# Nanobody substitutions against a rosid peptidase S26 protein

The target was a peptidase S26 domain-containing protein from rosids.

Target sequence: MRAMMFWRNLEQIGLTAIDLRNMAFSLVKFSCCLHVTATYLVDPSVCRGPSMIPTIGPMTSFLLTERISPRFGKVERGDLVIVQSPENPRKFSCKRLLGLEGDSVTFLVDPKNSDKCETVVVPKGHVWVQGDNIYNSRDSRQLGPVPYGLLQAKVFWRLWPPGGFGPLGKI

Starting nanobody, numbered sequentially along the chain: EVQLVESGGGLVQAGESLRLSCAASGSISVIYRMGWYRQPPGKQREGVAAIGYYGYTTYAESVKGRFAISKANAKNTVYLQMNSLRPEDTAVYYCKVYDEDDDYWGQGTQVTVSS

Folding the sequences together gives this model.
């Protein structure tokens, strides 16, 4: 009776130790997945300025972005995207994707002074991006088509301001 | 603070060539786009050719295949090679530069093509 109870206690301790190890392993895997997701896949981003009025106000906004769609070529017309700026590789701007490779994009040349339009066919390996504020944005209307590789992320959610909390992207 | 200096205009005969240049100087940030516009006698100013920061070029249909735009980034200079000139190409040619903040116009250079 004592030997059987002792042996049962050793087995119970061993089973508990294996379960604890497996649980710890699962927690480590989960934490690594969260770390990778938060670091490389989904980022908070700060947006400020007039180029996306009225969609994004001129004051500071906090946005969620994801890098999956641009990396795998899954961006669509109407998506909000983060684009690398030409003057500084560490500067980024938020613009709306209006044209993909092969699309015909019609735009106002000088919206402040004229209603004249131009049409451009987006070349291979490029996209067309514009700010939602047609009067105050430096975008593909001045730069021309932008190389696809400069798309860094897709915006999908607004965190701040609280009145605008929620999904963001499609118009 | 930004100054555009245009050169290369003049009088030529139909079928000949000219090369216009426009050098941008002064307090310029990053140049987003450079281009040429023209104003024919008695007509409104029209776009001729432009080149973007990433090198994409656009041309008016009337000049496509005859004119070539290029740039020298180190000099902040844009060139317009005008080949097979026609009398209807007679105009004042203006350089336009878009930088990060503003648009700038040149003073214009006369190009006259005689038949």
């Amino acid at each position: 009776m004592r030997a059987m109870m002792f042996w049962r206690n050793l087995e119970q301790i061993g089973l508990t130790a294996i379960d604890l190890r497996n649980m710890a392993f699962s927690l480590v895997k989960f934490s690594c997945c969260l770390h990778v997701t938060a670091t490389y896949l989904v980022d908070p981003s700060v947006c400020r300025g007039p180029s996306m009025i009225p969609t994004i106000g001129p004051m500071t906004s906090f946005l969620l972005t994801e890098r999956i769609s641009p990396r795998f070529g899954k961006v669509e017309r109407g998506d909000l995207v983060i684009v690398q700026s030409p003057e500084n590789p560490r500067k980024f701007s938020c613009k709306r994707l209006l044209g993909l490779e092969g699309d015909s994009v019609t735009f106002l040349v000088d919206p402040k002074n004229s209603d004249k339009c131009e049409t451009v066919v987006v070349p291979k390996g490029h996209v067309w991006v514009q700010g939602d504020n047609i009067y105050n944005s430096r975008d593909s209307r001045q730069l021309g088509p932008v190389p696809y590789g400069l798309l860094q992320a897709k915006v999908f959610w607004r965190l701040w301001p609280p009145g605008g909390f929620g999904p963001l992207g499609k118009i | 603070e930004v100054q555009l200096v245009e050169s290369g205009g003049g009088l030529v005969q139909a079928g000949e060539s000219l090369r216009l240049s426009c050098a941008a100087s002064g307090s310029i940030s990053v140049i987003y786009r450079m281009g040429w516009y023209r104003q024919p006698p008695g007509k409104q100013r029209e776009g001729v050719a432009a080149i973007g920061y990433y090198g994409y070029t656009t041309y008016a249909e009337s000049v496509k295949g005859r004119f070539a735009i290029s740039k020298a980034n180190a000099k902040n200079t844009v060139y317009l090679q005008m080949n097979s000139l026609r009398p209807e190409d007679t105009a004042v040619y203006y350089c336009k530069v878009y930088d990060e903040d503003d648009d700038y116009w040149g003073q214009g250079t006369q190009v006259t093509v005689s038949s």

All structures and binding outcomes here were predicted from modelled interfaces, and none was measured.

## Round 1: G52L

G52L, in the binder's CDR2, was expected to hurt binding. Leucine added hydrophobic bulk where there had been no side chain, but neither this variant nor the starting design docked reliably, so contacts could not explain the result.

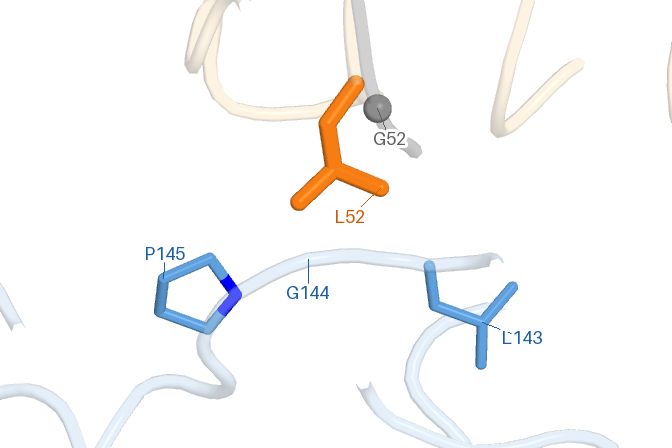
G52L beside target L143, G144 and P145, with the old residue gray, the new one orange and the target blue. Only one of the repeated predictions is pictured each time, with dashes for its possible hydrogen bonds; the text goes by what most predictions agree on, which may be fewer bonds.

## Round 2: Y32F

Y32F in CDR1 gave a predicted loss against the starting design, which was still the baseline. The ring stayed and its hydroxyl went, and the binding mode remained uncertain.

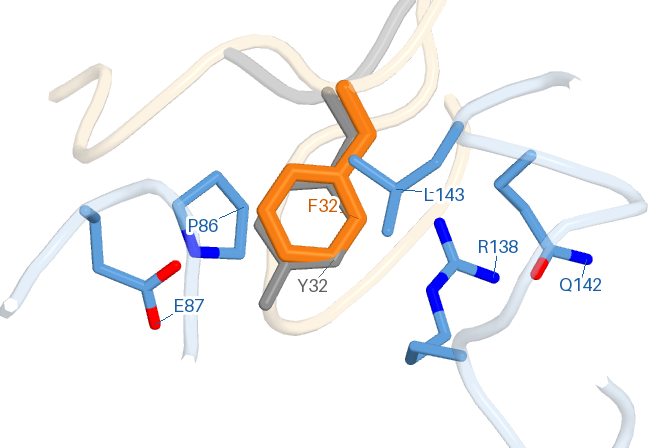
Y32F with target P86, E87, R138, Q142 and L143.

## Round 3: Y54F

With Y54F, the modelled interaction got weaker. This removed a hydroxyl from CDR2, though without a dependable complex no particular hydrogen bond could be blamed.

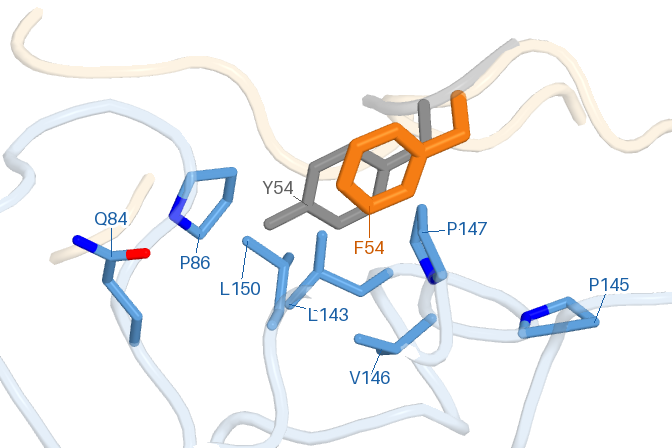
Y54F with target residues including P86, L143, V146 and P147.

## Round 4: Y53K

Y53K was predicted to destabilize the complex. A flexible, positively charged chain replaced a CDR2 aromatic ring, and the nanobody still had no settled position.

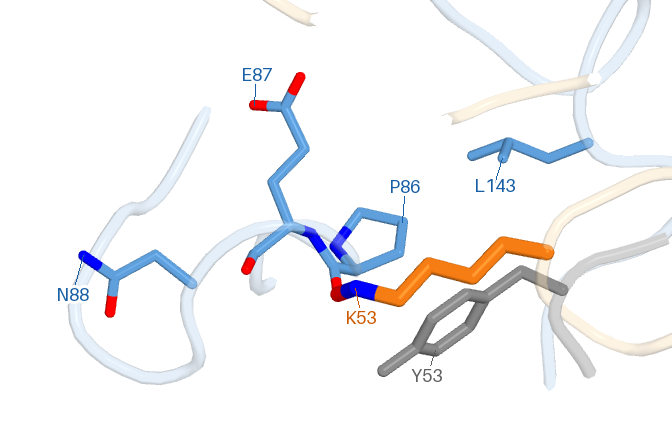
Y53K near target P86, E87, N88 and L143.

## Round 5: Y32F, Y54I and D102Y

Together, Y32F, Y54I and D102Y were expected to reduce affinity. Each made one of the three CDRs more hydrophobic, but no convincing interface emerged, and their effects could not be separated.

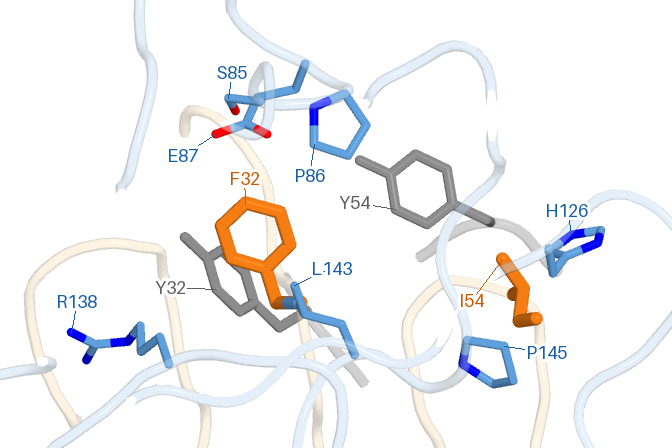
Y32F and Y54I with target residues including P86, R138, L143 and P145.

## Round 6: R33E

The CDR1 charge reversal R33E brought a predicted loss. An electrostatic cause was conceivable, but the placement was too uncertain to identify a partner.

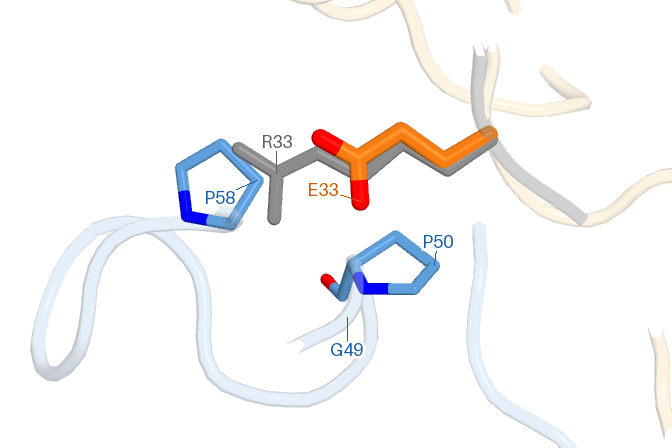
R33E near target G49, P50 and P58, with the old binder laid onto the new pose.

## Round 7: G52N

G52N weakened the modelled interaction. Asparagine, like leucine, restricts a backbone more than glycine does, but with the docking unresolved that was only a possible cause.

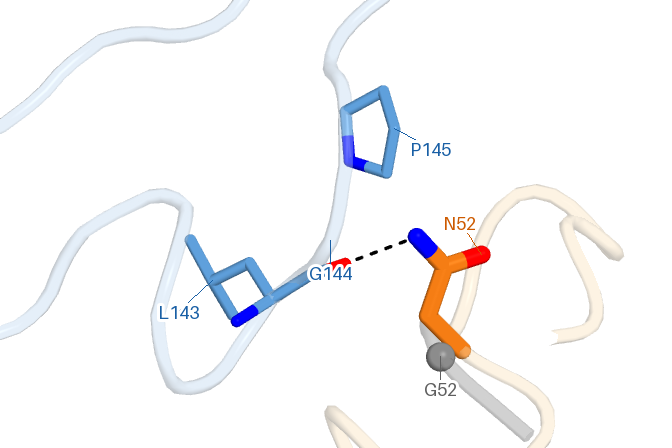
G52N beside target L143, G144 and P145.

## Round 8: Y54L, Y98F and E100S

The combination of Y54L, Y98F and E100S was expected to hurt. CDR2 lost a ring, while CDR3 lost a hydroxyl and a negative charge. No trustworthy structure showed which mattered.

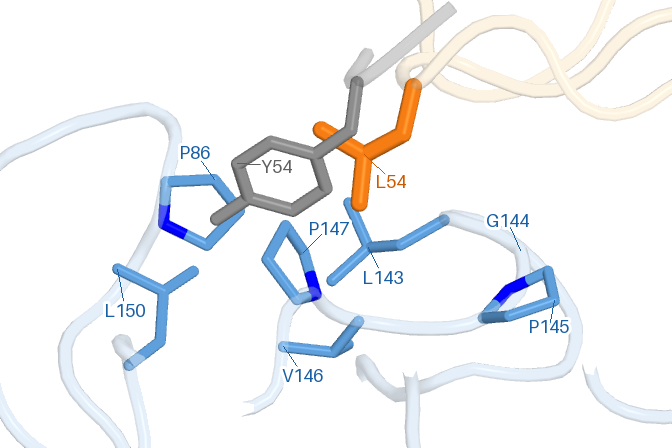
Y54L with target residues including P86, L143, V146 and P147.

## Round 9: V30Y

A predicted loss followed V30Y. Exchanging a small branched side chain in CDR1 for a large aromatic one left the binding site undefined.

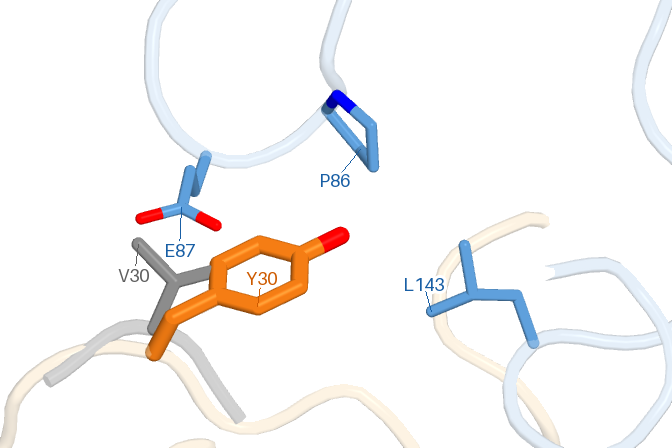
V30Y near target P86, E87 and L143.

## Round 10: Y56V

Y56V was expected to reduce affinity, leaving the starting design as the baseline. Valine shortened this CDR2 side chain and removed its ability to hydrogen bond, again without reliable contacts to interpret.

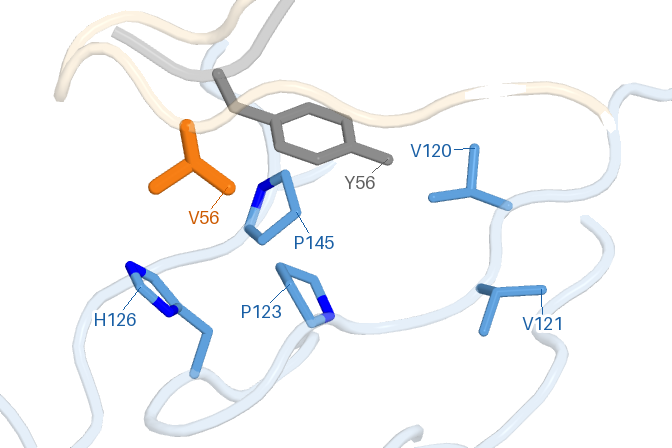
Y56V with target V120, V121, P123, H126 and P145.

## Round 11: T57I

T57I in CDR2 was predicted to stabilize the complex and became the baseline. The nanobody now took up a well-defined position, yet I57 made no consistent contact with the target. Isoleucine keeps threonine's β-branching but lacks its hydroxyl, so it may have acted through the loop's conformation. The contacts did not explain the gain.

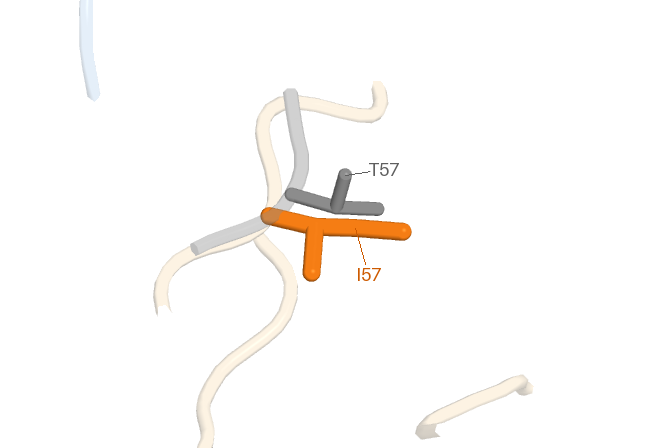
T57I, with no target residue close enough to be drawn.

## Round 12: Y32L

Added to T57I, Y32L was expected to enhance affinity and was carried forward. The tyrosine had rested against target P86, Q142 and L143. Leucine kept the latter two and exchanged P86 for R138. Elsewhere, binder Y54 gained packing against target L143, while binder E100 lost its contact with target E87.

A smaller aliphatic side chain probably fitted better against this helical stretch. Losing the hydroxyl seemed an insufficient explanation, since Y32F had given a predicted loss, albeit before T57I.

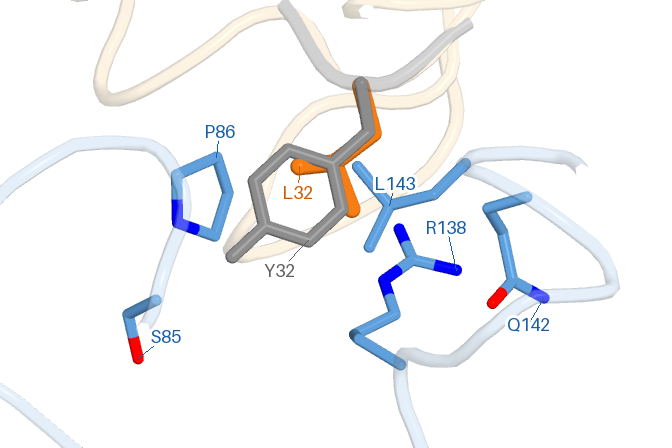
Y32L among target S85, P86, R138, Q142 and L143.

## Round 13: V30S, Y54M and D103Y

V30S, Y54M and D103Y together produced a large predicted loss and were dropped. In the baseline, binder V30 had touched target E87, binder Y54 had lain on a hydrophobic patch of target P86, L143, V146, P147 and L150, and binder D103 had formed a salt bridge with target R138. With all three loops altered, the nanobody could no longer be placed reliably, and no single substitution could be held responsible.

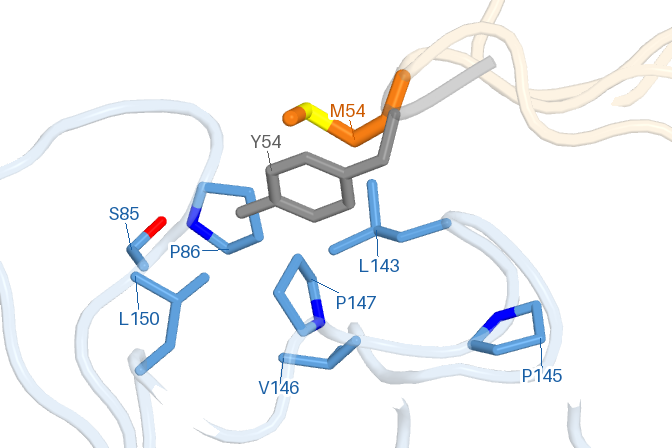
Y54M with target residues including P86, L143, V146, P147 and L150.

## Round 14: R33K

R33K left the modelled interaction essentially unchanged, and the baseline kept its arginine. R33 had packed against target Q142. Lysine preserved that contact and the positive charge, and added a hydrogen bond to the backbone of target R141. Such a bond often just replaces one to water, which may be why it brought no net benefit.

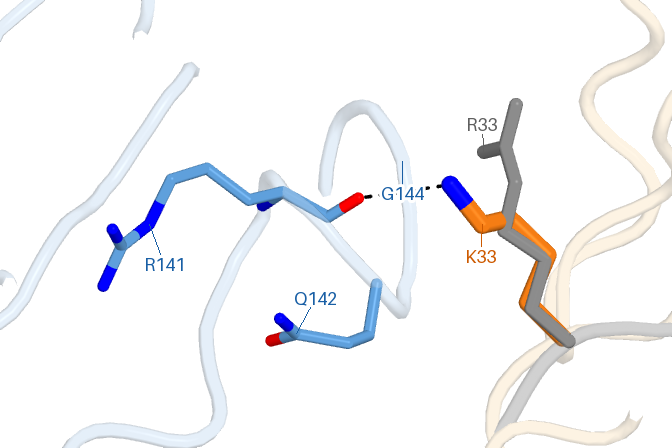
R33K beside target R141, Q142 and G144.

## Round 15: G52F, Y56I and D101E

G52F, Y56I and D101E were predicted to destabilize the complex severely and were not kept. Binder G52 had only grazed target L143, as had binder D101 with target R138, whereas binder Y56 had packed against target V120, P123 and P145. The variant lost any well-defined binding mode. Crowding by phenylalanine or removal of the Y56 ring could have contributed, the latter in keeping with Y56V, but neither was isolated here.

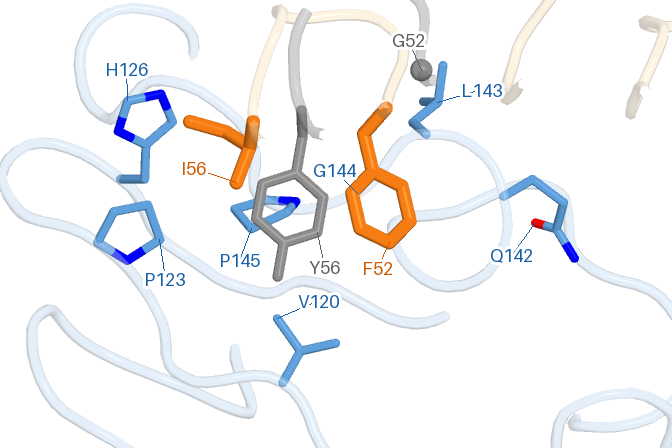
Y56I and G52F with target residues including V120, P123, L143 and P145.

## Round 16: Y53F, D99N and D101N

Y53F, D99N and D101N were expected to hurt, so the baseline stood. Binder Y53 had hydrogen bonded to the backbone of target P86 and packed against P86 and L143. Phenylalanine retained only the P86 packing. In CDR3, a backbone hydrogen bond to target R138 moved from binder position 99 to 101, leaving N99 in marginal contact. The cost might have come from the missing hydroxyl, from neutralizing two acids near an arginine, or from both.

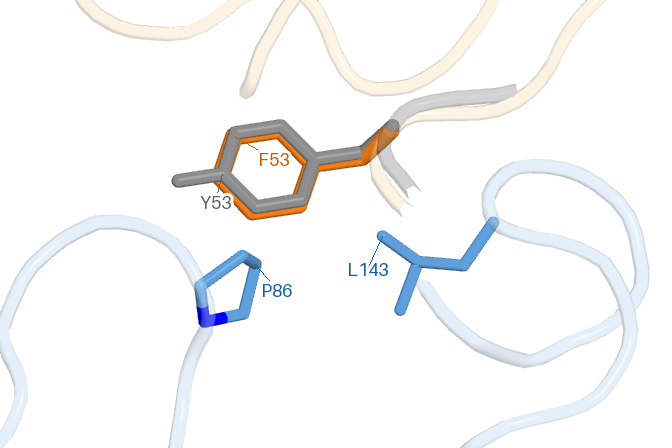
Y53F with target P86 and L143.

## Round 17: G52L, Y54M and D103Y

G52L, Y54M and D103Y gave a large predicted gain, and all three were kept. The nanobody shifted on the target. Where G52 had skimmed target L143, L52 packed against target Q142 and G144. M54 held the tyrosine's hydrophobic patch apart from target L150, and formed a main-chain hydrogen bond with the backbone of target L143. Its flexibility may have let the loop settle closer.

Y103 gave up the aspartate's salt bridge with target R138 to lie against target V109 and D110, hydrogen bonding to the V109 backbone. New salt bridges joined binder R33 to target E118 and binder K96 to target D110, and the backbones of binder Y53 and target Q142 formed a hydrogen bond. Meanwhile, binder V30 left target E87, and binder D99 and D102 lost their backbone hydrogen bonds to target R138.

Each substitution had already featured in a predicted loss: G52L alone in the starting design, and Y54M and D103Y alongside V30S. Either V30S had been very costly, or the pair needed L52, or both. The credit belonged to the combination on this background.

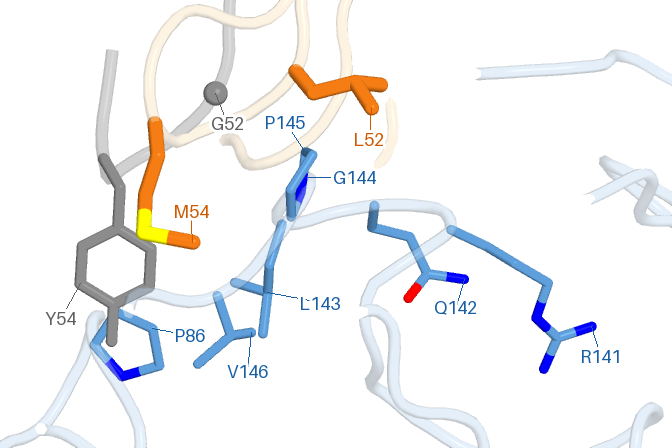
Y54M and G52L with target P86 and the stretch from R141 to V146.

## What the predictions favored

The best design came from round 17 and carried Y32L, G52L, Y54M, T57I and D103Y. Its interface was modelled with confidence, and its predicted binding was far stronger than at the start.

Final sequence: EVQLVESGGGLVQAGESLRLSCAASGSISVILRMGWYRQPPGKQREGVAAILYMGYITYAESVKGRFAISKANAKNTVYLQMNSLRPEDTAVYYCKVYDEDDYYWGQGTQVTVSS

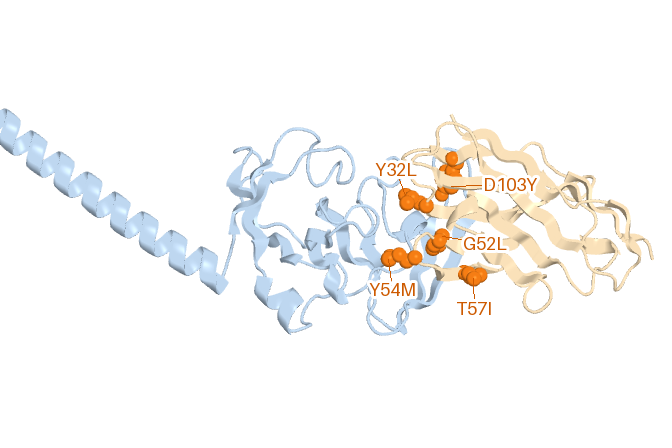
The whole final complex, with the target pale blue, the binder pale orange and the side chains that differ from the start as orange spheres.

The predictions favored a binder gathered around target Q142 and L143, with aliphatic side chains at binder positions 32 and 52 and a flexible hydrophobic one at 54 reaching target P86, V146 and P147. Tyrosines completed the surface: binder Y53 against target P86, E87 and L143, Y98 against target Q142, Y56 against target V120, P123 and P145, and Y103 against target V109 and D110. The last two also hydrogen bonded to the target backbone, at V121 and V109 respectively, suggesting a use for both ring and hydroxyl.

Around that packing, the best model paired positive side chains at binder positions 33 and 96 with target E118 and D110, while binder E100 held target R138 through its backbone. Isoleucine at binder position 57 was favored despite making no steady contact.

The predictions argued against an acid at binder position 33, against replacing V30, Y53 or Y56, and, less certainly, against neutralizing D99 and D101. Leucine at 52, methionine at 54 and tyrosine at 103 were favored only as a set, with L32 and I57 already in place.